The target is an Hpt domain-containing protein from Eisenbacteria bacterium.

Target sequence: MDQSNTLIDHSHLEDVSGGDREFEAELMQEFVGSTPRLISDLAQAIVVGDVKRVEISSHTIKGSCRSLGAVLMADPCFQIEKAAREGSLENAPELLQQVQQQFDALCHYIERTWNVKAA

Starting nanobody, numbered sequentially along the chain: EVQLVESGGGLVQAGESLRLSCAASGSVEDIYFVGWYRQPPGKQREGVAAIYFSGTKNYAESVKGRFAISKANAKNTVYLQMNSLRPEDTAVYYCKVLIDDGAYWGQGTQVTVSS

This is the structural model for those sequences.
């Protein structure tokens, strides 16, 4: 396992982007720009106990992560989604903290690697 | 297994329009990203248009103002409206979707624009 692929699976990203660096930068910019609101929506759904909304919100964030190959961030999103599908939010607050930590790390990596800045 | 079927390609004259369709069939899970790509003769595949998870649409600079991506959620179908076609738009066009276990590509549809 290549340590440089820990945050982003670059082989997967290459499959998605076809090697187009400009398109990669657009995907990264969209991810950095849109994901804070998606995480905030997931957090709100967890607080109010809206299991269906948690499932949908975590599913959306997971998909964003997978489009970039962000496997470490995708995993806690998947765990939240799976548990919500089964009717449980018991571990969702703890997993959400992992999502936030991975997003913060990923944002730093993206900003350095693709020269993308969140507004 | 997910299968994507593109249709609507063909041979047209410069300045004309085509509408491509991409229909998902088989065991379709939720779709996180939808995009259209093209591979011109002798070149690498390139992105043309996309709908992101946020609902935002994006286009390659070369097609802005001429192409429009849309989707019909009830039909699991994505469209690419291609207006004011030019010979340089000649390519095999592919749709792509992302689901839990990765990207799935359609088999491609040929678009040929003669001058």
């Amino acid at each position: 396992m290549d340590q440089s692929n820990t945050l982003i699976d670059h082989s997967h990203l290459e499959d998605v982007s076809g090697g187009d660096r400009e398109f990669e930068a657009e995907l990264m910019q969209e991810f950095v720009g849109s994901t804070p609101r998606l995480i905030s929506d997931l957090a709100q759904a967890i607080v109010v106990g809206d299991v269906k909304r948690v499932e949908i919100s975590s599913h959306t964030i997971k998909g964003s992560c997978r489009s970039l190959g962000a496997v470490l961030m995708a995993d806690p999103c998947f765990q939240i989604e799976k548990a919500a599908r089964e009717g449980s939010l018991e571990n969702a607050p703890e997993l959400l903290q992992q999502v936030q930590q991975q997003f913060d790390a990923l944002c730093h990596y993206i900003e350095r690697t693709w020269n993308v800045k969140a507004a | 297994e997910v299968q994507l079927v593109e249709s609507g390609g063909g041979l047209v004259q410069a300045g004309e329009s085509l509408r491509l369709s991409c229909a998902a069939s088989g065991s379709v899970e939720d779709i996180y990203f939808v995009g259209w790509y093209r591979q011109p003769p002798g070149k690498q595949r390139e992105g043309v248009a996309a709908i992101y998870f946020s609902g935002t649409k994006n286009y390659a600079e070369s097609v802005k103002g001429r192409f429009a991506i849309s989707k019909a959620n009830a039909k699991n179908t994505v469209y690419l409206q291609m207006n004011s076609l030019r010979p340089e738009d000649t390519a095999v066009y592919y749709c792509k979707v992302l689901i839990d276990d990765g990207a799935y590509w359609g088999q491609g549809t040929q678009v040929t624009v003669s001058s």

All structures and outcomes here are computed predictions rather than measurements, and real binding may differ.

## Design 1: F53R/N58R/L98F

With F53R/N58R/L98F, predicted affinity decreases relative to the starting nanobody, which is the current lead. In that lead, F53 in CDR2 lies against target T60, G63 and S64, N58 hydrogen-bonds to target E26, and L98 in CDR3 rests on target S67. A charged arginine may fit the small residues beneath position 53 less well than a flat ring does. The variant cannot be placed reliably on the target, however, so its new contacts are unknown.

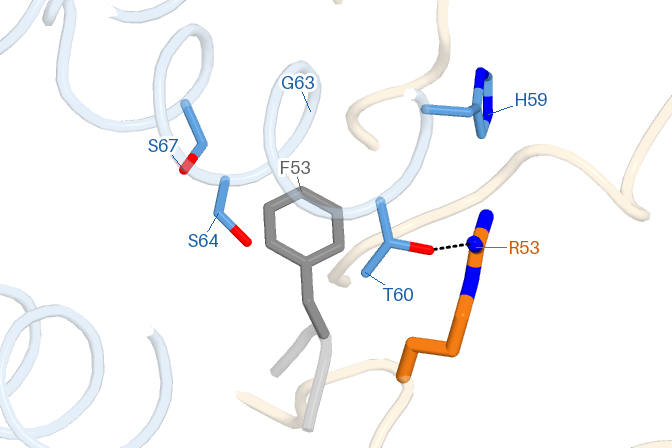
F53R, with the old side chain in gray, the new one in orange, and target residues including T60, G63 and S64 in blue. Throughout, dashed lines are the polar contacts of just the one model drawn; the text follows the consensus of the predictions, so the two can differ.

## Design 2: F53Y/L98N/G102F

F53Y/L98N/G102F underperforms the current lead in silico. Position 53 keeps its ring but gains a hydroxyl, the leucine against target S67 turns polar, and a bulky ring replaces a CDR3 glycine that has no consistent target contact. With no dependable model of the complex, any of the three could be responsible.

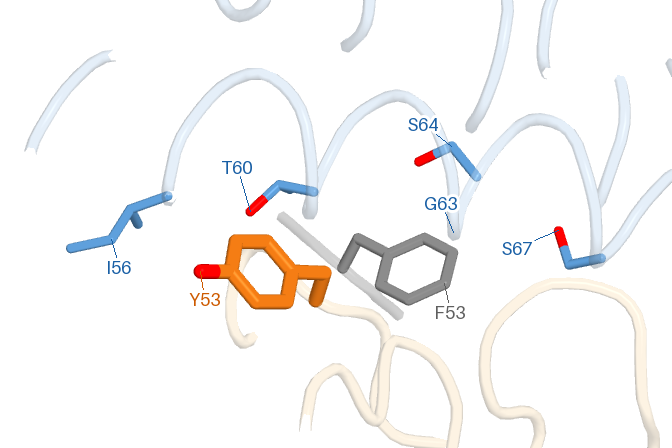
F53Y laid onto the earlier design's pose, near target T60, G63 and S64.

## Design 3: Y32S/F53S/L98V

Y32S/F53S/L98V is less likely to bind, by the model. In the current lead, Y32 of CDR1 lies along target H59, K62 and G63 and hydrogen-bonds to K62. Two serines probably cannot cover the stretch of helix that this ring and the binder's F53 share, though the new binding geometry is unresolved. The effect of the shorter side chain at 98 cannot be separated from theirs.

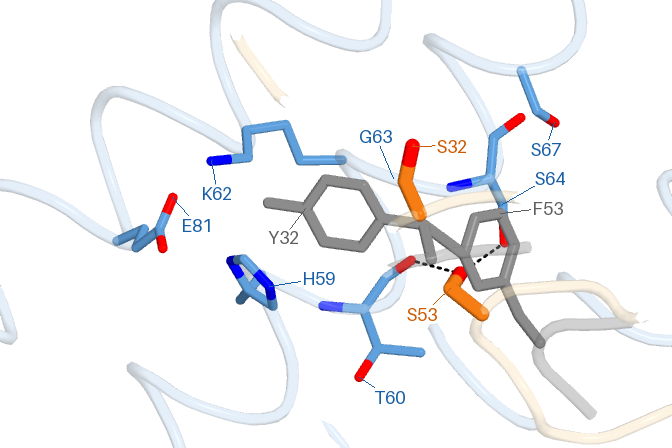
F53S and Y32S beside target H59, T60, K62, G63 and S64.

## Design 4: Y52Q/L98S/D100W

The combination Y52Q/L98S/D100W is predicted to be damaging. It removes the CDR2 ring that sits against target L27 and E30, shrinks the leucine on target S67, and takes away the CDR3 acid that forms a salt bridge with target R66. Tryptophan cannot supply that charge, and the placement is too uncertain to reveal any compensating contacts.

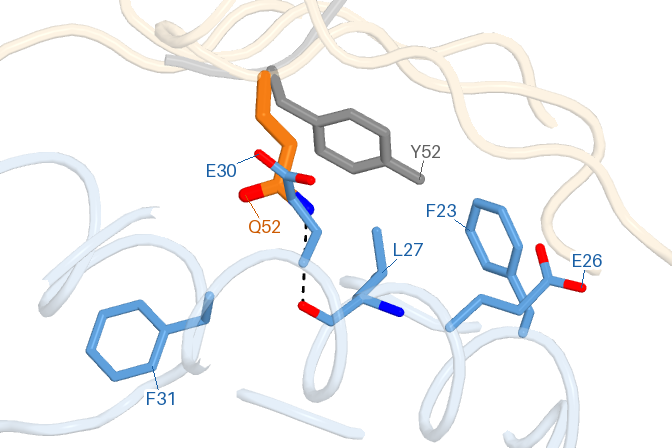
Y52Q with target F23, E26, L27, E30 and F31.

## Design 5: Y52V/L98I/G102L

Y52V/L98I/G102L leaves predicted affinity about the same, and the swaps are not kept. Valine replaces the ring on target L27 and E30, isoleucine replaces the leucine on target S67, and position 102 gains a nonpolar side chain. No clear pose emerges, but the result suggests that the binder's Y52 is replaceable in this setting, perhaps because valine still offers hydrophobic surface.

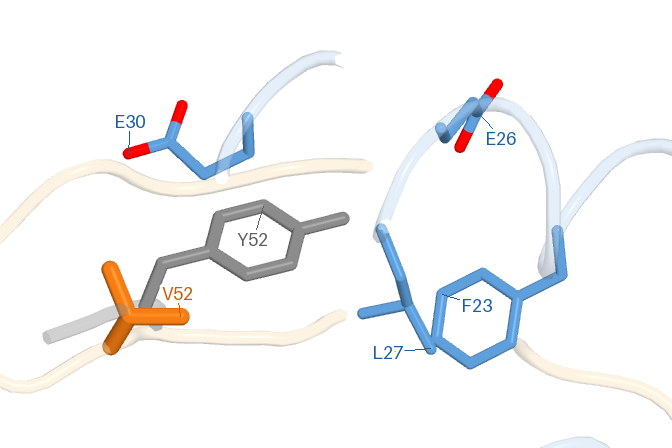
Y52V overlaid on the earlier design's pose, with target F23, E26, L27 and E30.

## Design 6: S54Y/T56H/N58R

S54Y/T56H/N58R is predicted to be tolerated, with no gain to displace the current lead. These CDR2 positions face an acidic patch: S54 hydrogen-bonds to target E30, T56 leans on the same glutamate, and N58 hydrogen-bonds to target E26. All three replacements are larger but can still donate hydrogen bonds, which might explain the tolerance. Their actual partners remain undetermined.

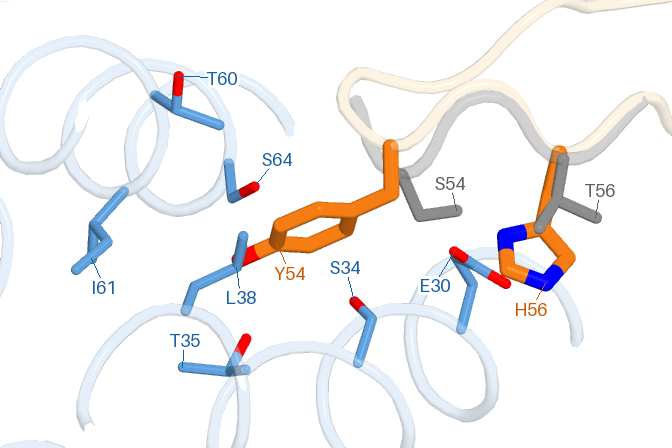
S54Y and T56H laid onto the earlier design's pose, near target E30, S34 and L38.

## Design 7: Y32R/L98G/I99L

After Y32R/L98G/I99L, the nanobody is less likely to bind, by the model. Arginine puts a positive charge where tyrosine meets target K62, and glycine removes the side chain that touches target S67. The binder's I99 has no regular contact to lose. Repulsion and a looser CDR3 are plausible causes, with no trustworthy pose to confirm either.

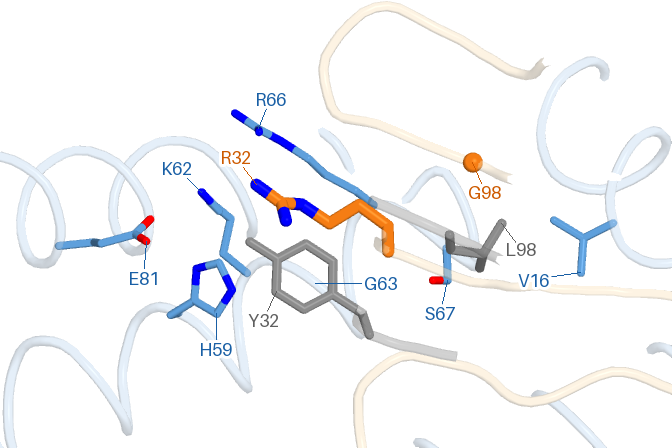
Y32R and L98G with target residues including K62, R66 and S67.

## Design 8: Y32D/Y52F/F53L

For Y32D/Y52F/F53L, predicted affinity decreases. Aspartate could in principle pair with target K62, but it lacks the broad ring that covers target H59 and G63. The binder also loses its ring at 53 and its hydroxyl at 52. Reduced aromatic packing is a reasonable guess, although the model settles on no reliable arrangement.

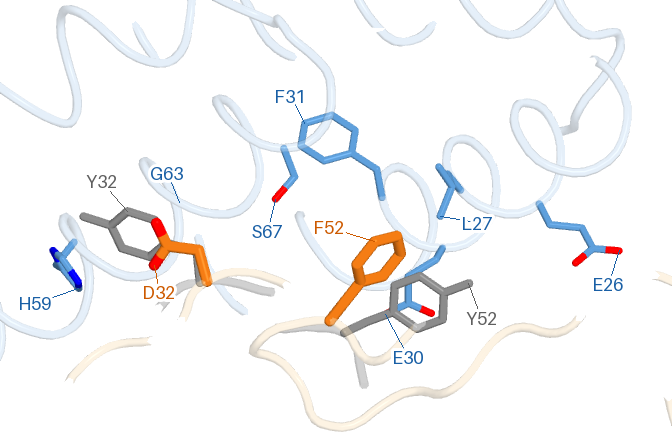
Y52F and Y32D with target L27, E30, H59 and G63 among the residues drawn.

## Design 9: F53Y/S54L/K96L

F53Y/S54L/K96L underperforms in silico. In the current lead, S54 hydrogen-bonds to target E30, and K96 in CDR3 donates a hydrogen bond to the backbone of target V16. Leucine side chains can make neither bond. That may be the cost, but the complex is poorly defined and the added hydroxyl at 53 could also contribute.

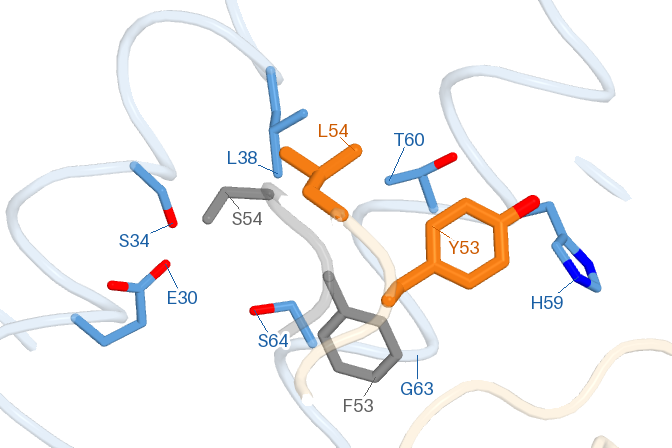
F53Y and S54L near target E30, S34, T60 and S64.

## Design 10: Y32L/F33W/D100E

The swaps Y32L/F33W/D100E are predicted to be damaging. Leucine gives up the tyrosine's hydrogen bond to target K62, while tryptophan enlarges a CDR1 residue that only grazes target F23 and L27. Glutamate preserves the charge that pairs with target R66, making it chemically the mildest change. Lacking a credible pose, the contacts cannot tell these effects apart.

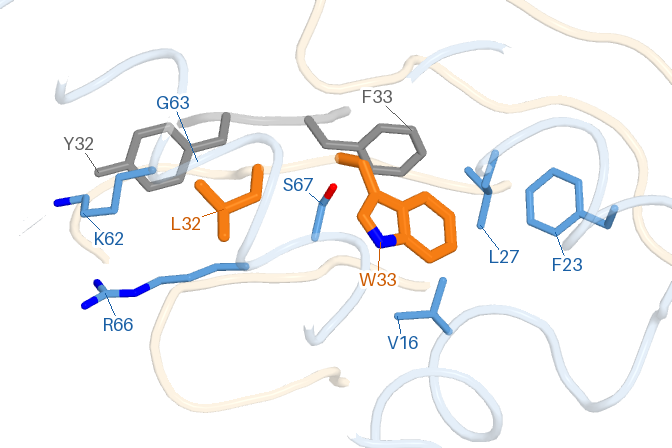
Y32L and F33W with target F23, L27, K62 and G63 among their neighbors.

## Design 11: Y52E/S54H/N58R

Y52E/S54H/N58R lowers predicted affinity. All three swaps fall on the CDR2 surface facing target E26, L27 and E30. Because N58R is part of the tolerated design 6, suspicion falls more on the others, especially the new acid at 52, which could repel the target's glutamates. The variant's position on the target is too doubtful to check this.

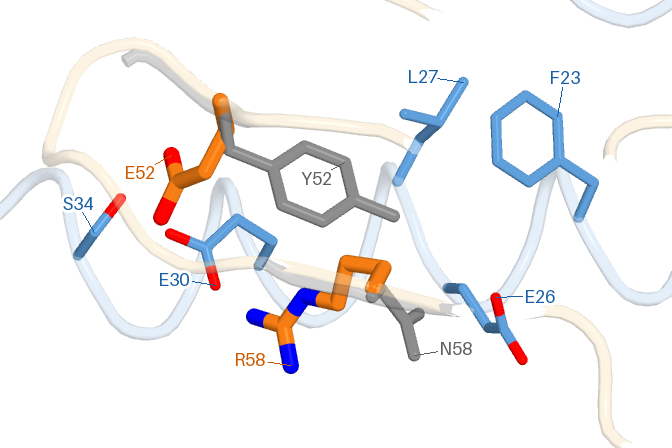
Y52E and N58R superimposed on the earlier design's pose, beside target E26, L27 and E30.

## Design 12: F53L/G55D/G102V

A nanobody carrying F53L/G55D/G102V is less likely to bind, by the model, and cannot be docked with confidence. Leucine replaces the ring over target T60, G63 and S64. Neither binder glycine contacts the target consistently, but glycine allows backbone turns that other residues resist, so altered loop shapes may add to any lost packing.

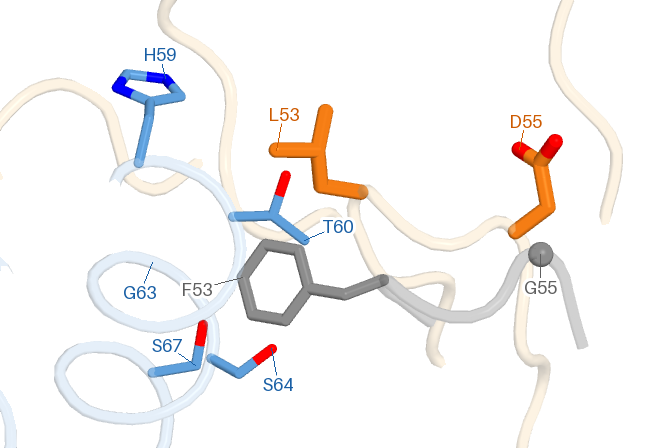
F53L and G55D with target H59, T60, G63, S64 and S67.

## Design 13: Y32D/F53L/T56G

Y32D/F53L/T56G underperforms in silico, leaving the starting nanobody as the current lead. As in design 8, both rings on the target helix from H59 to S64 are replaced, and here the threonine against target E30 goes too. The new contacts are uncertain, but the repeated result suggests that this helix favors the original aromatic pair.

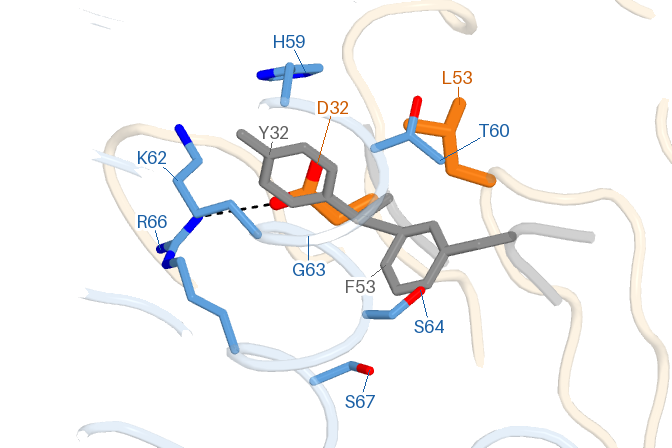
F53L and Y32D beside target H59, T60, K62, G63 and S64.

## Design 14: K57T/L98V/A103L

With K57T/L98V/A103L, predicted affinity increases greatly, and this design becomes the current lead. In CDR3, A103 has no lasting target contact, whereas L103 reaches target V16, S17 and F23. The nanobody shifts, and V98 settles against target V16 and F23, in place of the leucine's contact with target S67. Position 57 in CDR2 has no regular partner before or after.

In the shifted pose, the binder's K96 also meets target F23, and its Y32 meets target S67. The binder gives up the packing of D30 on target H59 and of F53 on target S64, along with the hydrogen bond from N58 to target E26. Burying the target's hydrophobic V16 and F23 probably outweighs these losses, although no swap is tested alone. L98V also appears in design 3, a reminder that an unfavorable combination does not condemn each of its parts.

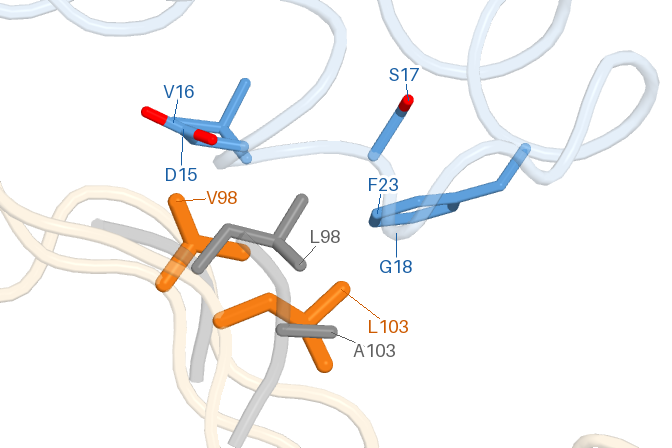
A103L and L98V, with the old binder laid onto the new pose, near target V16, S17 and F23.

## Design 15: V28I/N58A/D100E

Adding V28I/N58A/D100E gives a design that far outperforms the current lead in silico, and all three swaps are carried forward. In design 14, D100 merely brushes target H12. The pose now shifts again, and E100, longer by one methylene, forms salt bridges with target K62 and R66. A58 nestles against target E26, L27 and E30, where the asparagine no longer had a stable contact. Position 28 in CDR1 has no consistent contact either way.

The binder's D30 and Y32 regain their packing on target H59, and Y32 recovers its hydrogen bond to target K62. In exchange, Y32 stops packing against target S67, F33 against target F23, and Y52 loses a hydrogen bond to target E26. Better charge pairing and a closer CDR2 approach likely share the credit. D100E is also in the damaging design 10, so it brings no guaranteed benefit.

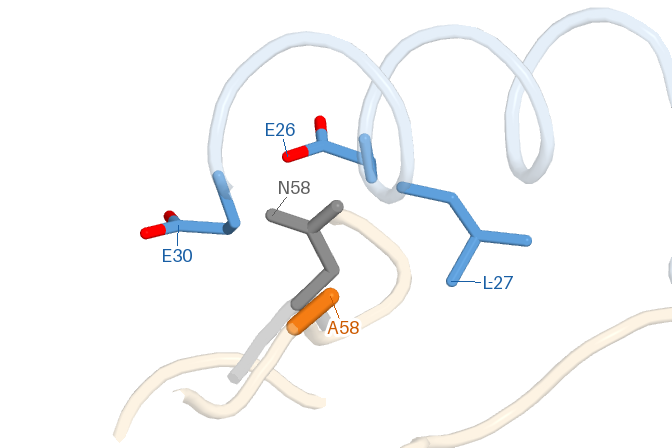
N58A, with the old binder laid onto the new pose, beside target E26, L27 and E30.

## Design 16: A50M/Y59N/E100Q

A50M/Y59N/E100Q is predicted to be severely damaging and is set aside. Glutamine has nearly the shape of glutamate but no charge, and the salt bridges to target K62 and R66 give way to faint contact with target H12 and V16. In CDR2, position 50 trades a light touch on target F23 and L27 for one on target E26, and position 59 loses its marginal contact with target F23 and E26.

The pose moves, restoring the contacts given up in design 15, while the binder's Y32 loses its packing on target H59 and G63 and its hydrogen bond to target K62. The missing charge at 100 is the most direct explanation, though the CDR2 swaps may help drive the movement.

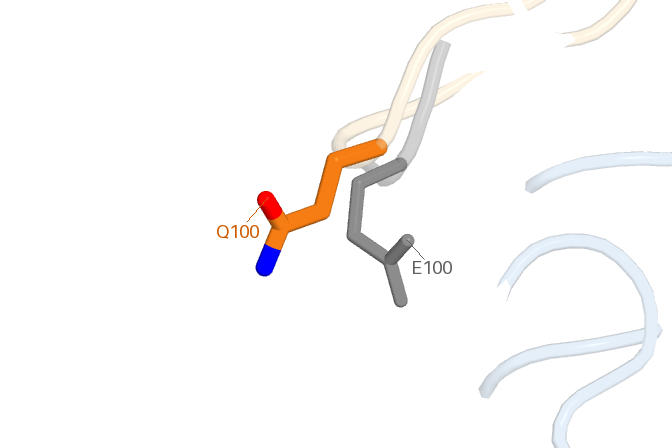
E100Q, with the old binder laid onto the new pose and no target residue close enough to be drawn.

## Design 17: Y32W/T56L/V98I

Y32W/T56L/V98I makes the nanobody much less likely to bind, by the model, so the current lead stands. W32 keeps the contacts with target G63 and R66 and the backbone hydrogen bond to target S67, but lacks the tyrosine's packing on target H59 and its hydrogen bond to target K62. L56 touches target E30 and S34, just as threonine does. I98 meets target V16, whereas V98 in the current lead sits against target H12 and S67.

Packing is also lost between D30 and target H59, S54 and target L38, and A58 and target E26. Aromatic character alone thus seems insufficient at 32, and the extra bulk of the three swaps may disturb the wider fit.

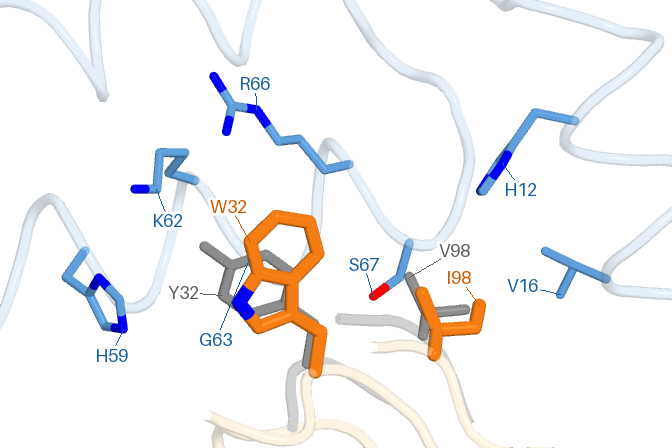
Y32W and V98I with target H12, V16, H59, K62 and S67 among the residues drawn.

## Design 18: D30I/T56P/L103T

With D30I/T56P/L103T, predicted affinity decreases sharply, and the swaps are dropped. I30 still touches target H59 but cannot hydrogen-bond to it as aspartate does, and the binder's Y32 loses its packing on that histidine. P56 keeps contact with target S34 but not target E30.

T103 exchanges the leucine's packing on target D15 and V16 for a hydrogen bond to D15. The binder's K96 gains a salt bridge with target D15 and packing against target V16. These additions apparently fail to repay the losses, perhaps because exposed polar contacts must compete with water.

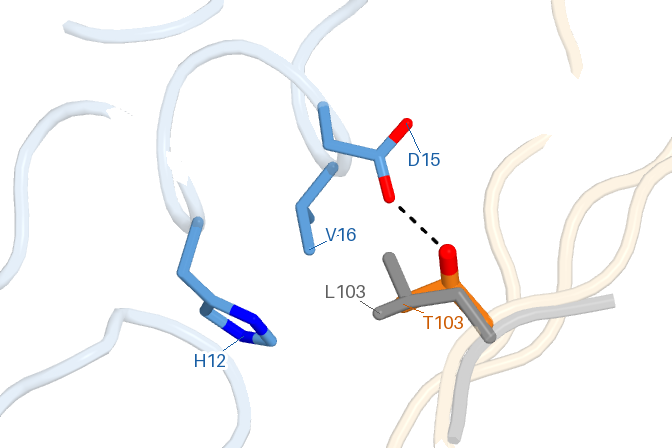
L103T beside target H12, D15 and V16.

## What the predictions favor

The best design overall is design 15, which carries V28I/K57T/N58A/L98V/D100E/A103L. It far outperforms the starting nanobody in silico, and its interface is modelled with confidence.

Final sequence: EVQLVESGGGLVQAGESLRLSCAASGSIEDIYFVGWYRQPPGKQREGVAAIYFSGTTAYAESVKGRFAISKANAKNTVYLQMNSLRPEDTAVYYCKVVIEDGLYWGQGTQVTVSS

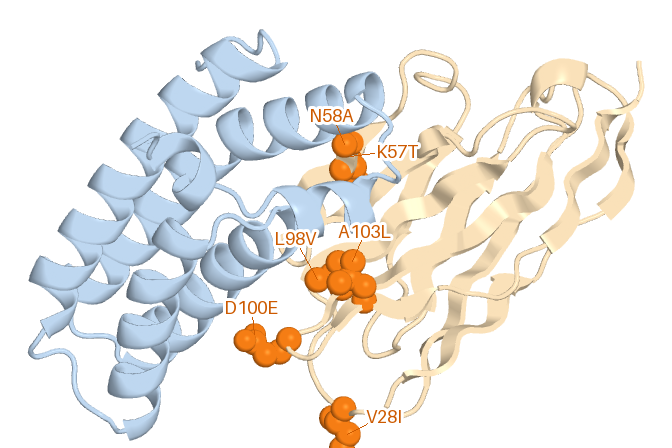
The whole final complex, with the target in pale blue, the binder in pale orange, and side chains that differ from the start as orange spheres.

Along the target helix from H59 to S67, the predictions favor aromatic rings flanked by acids. The binder's Y32 covers the helix and hydrogen-bonds to target K62, F53 rests on target H59 and T60, D30 hydrogen-bonds to target H59, and E100 pairs with target K62 and R66. Every design that replaces Y32 or F53 underperforms in silico, even with another aromatic residue.

Around target H12, D15, V16 and F23, they favor nonpolar cover, supplied by a compact valine at 98, leucine at 103 and the framework's Y37. The binder's Y37 and K96 add hydrogen bonds to the target backbone. Against target E26, L27 and E30, a small alanine at 58 appears to fit well. Nearby, the binder's Y52 hydrogen-bonds to the backbone of target L27, T56 lies on target E30 and S34, and framework K64 pairs with target E26.

The predictions argue against removing the charge at 100, placing an acid at 52 or a base at 32 near like charges, making 98 or 103 polar, and trading the hydrogen-bonding side chains at 30 and 96 for hydrophobic ones. Because every swap is tested alongside others, these preferences are inferences from computed combinations.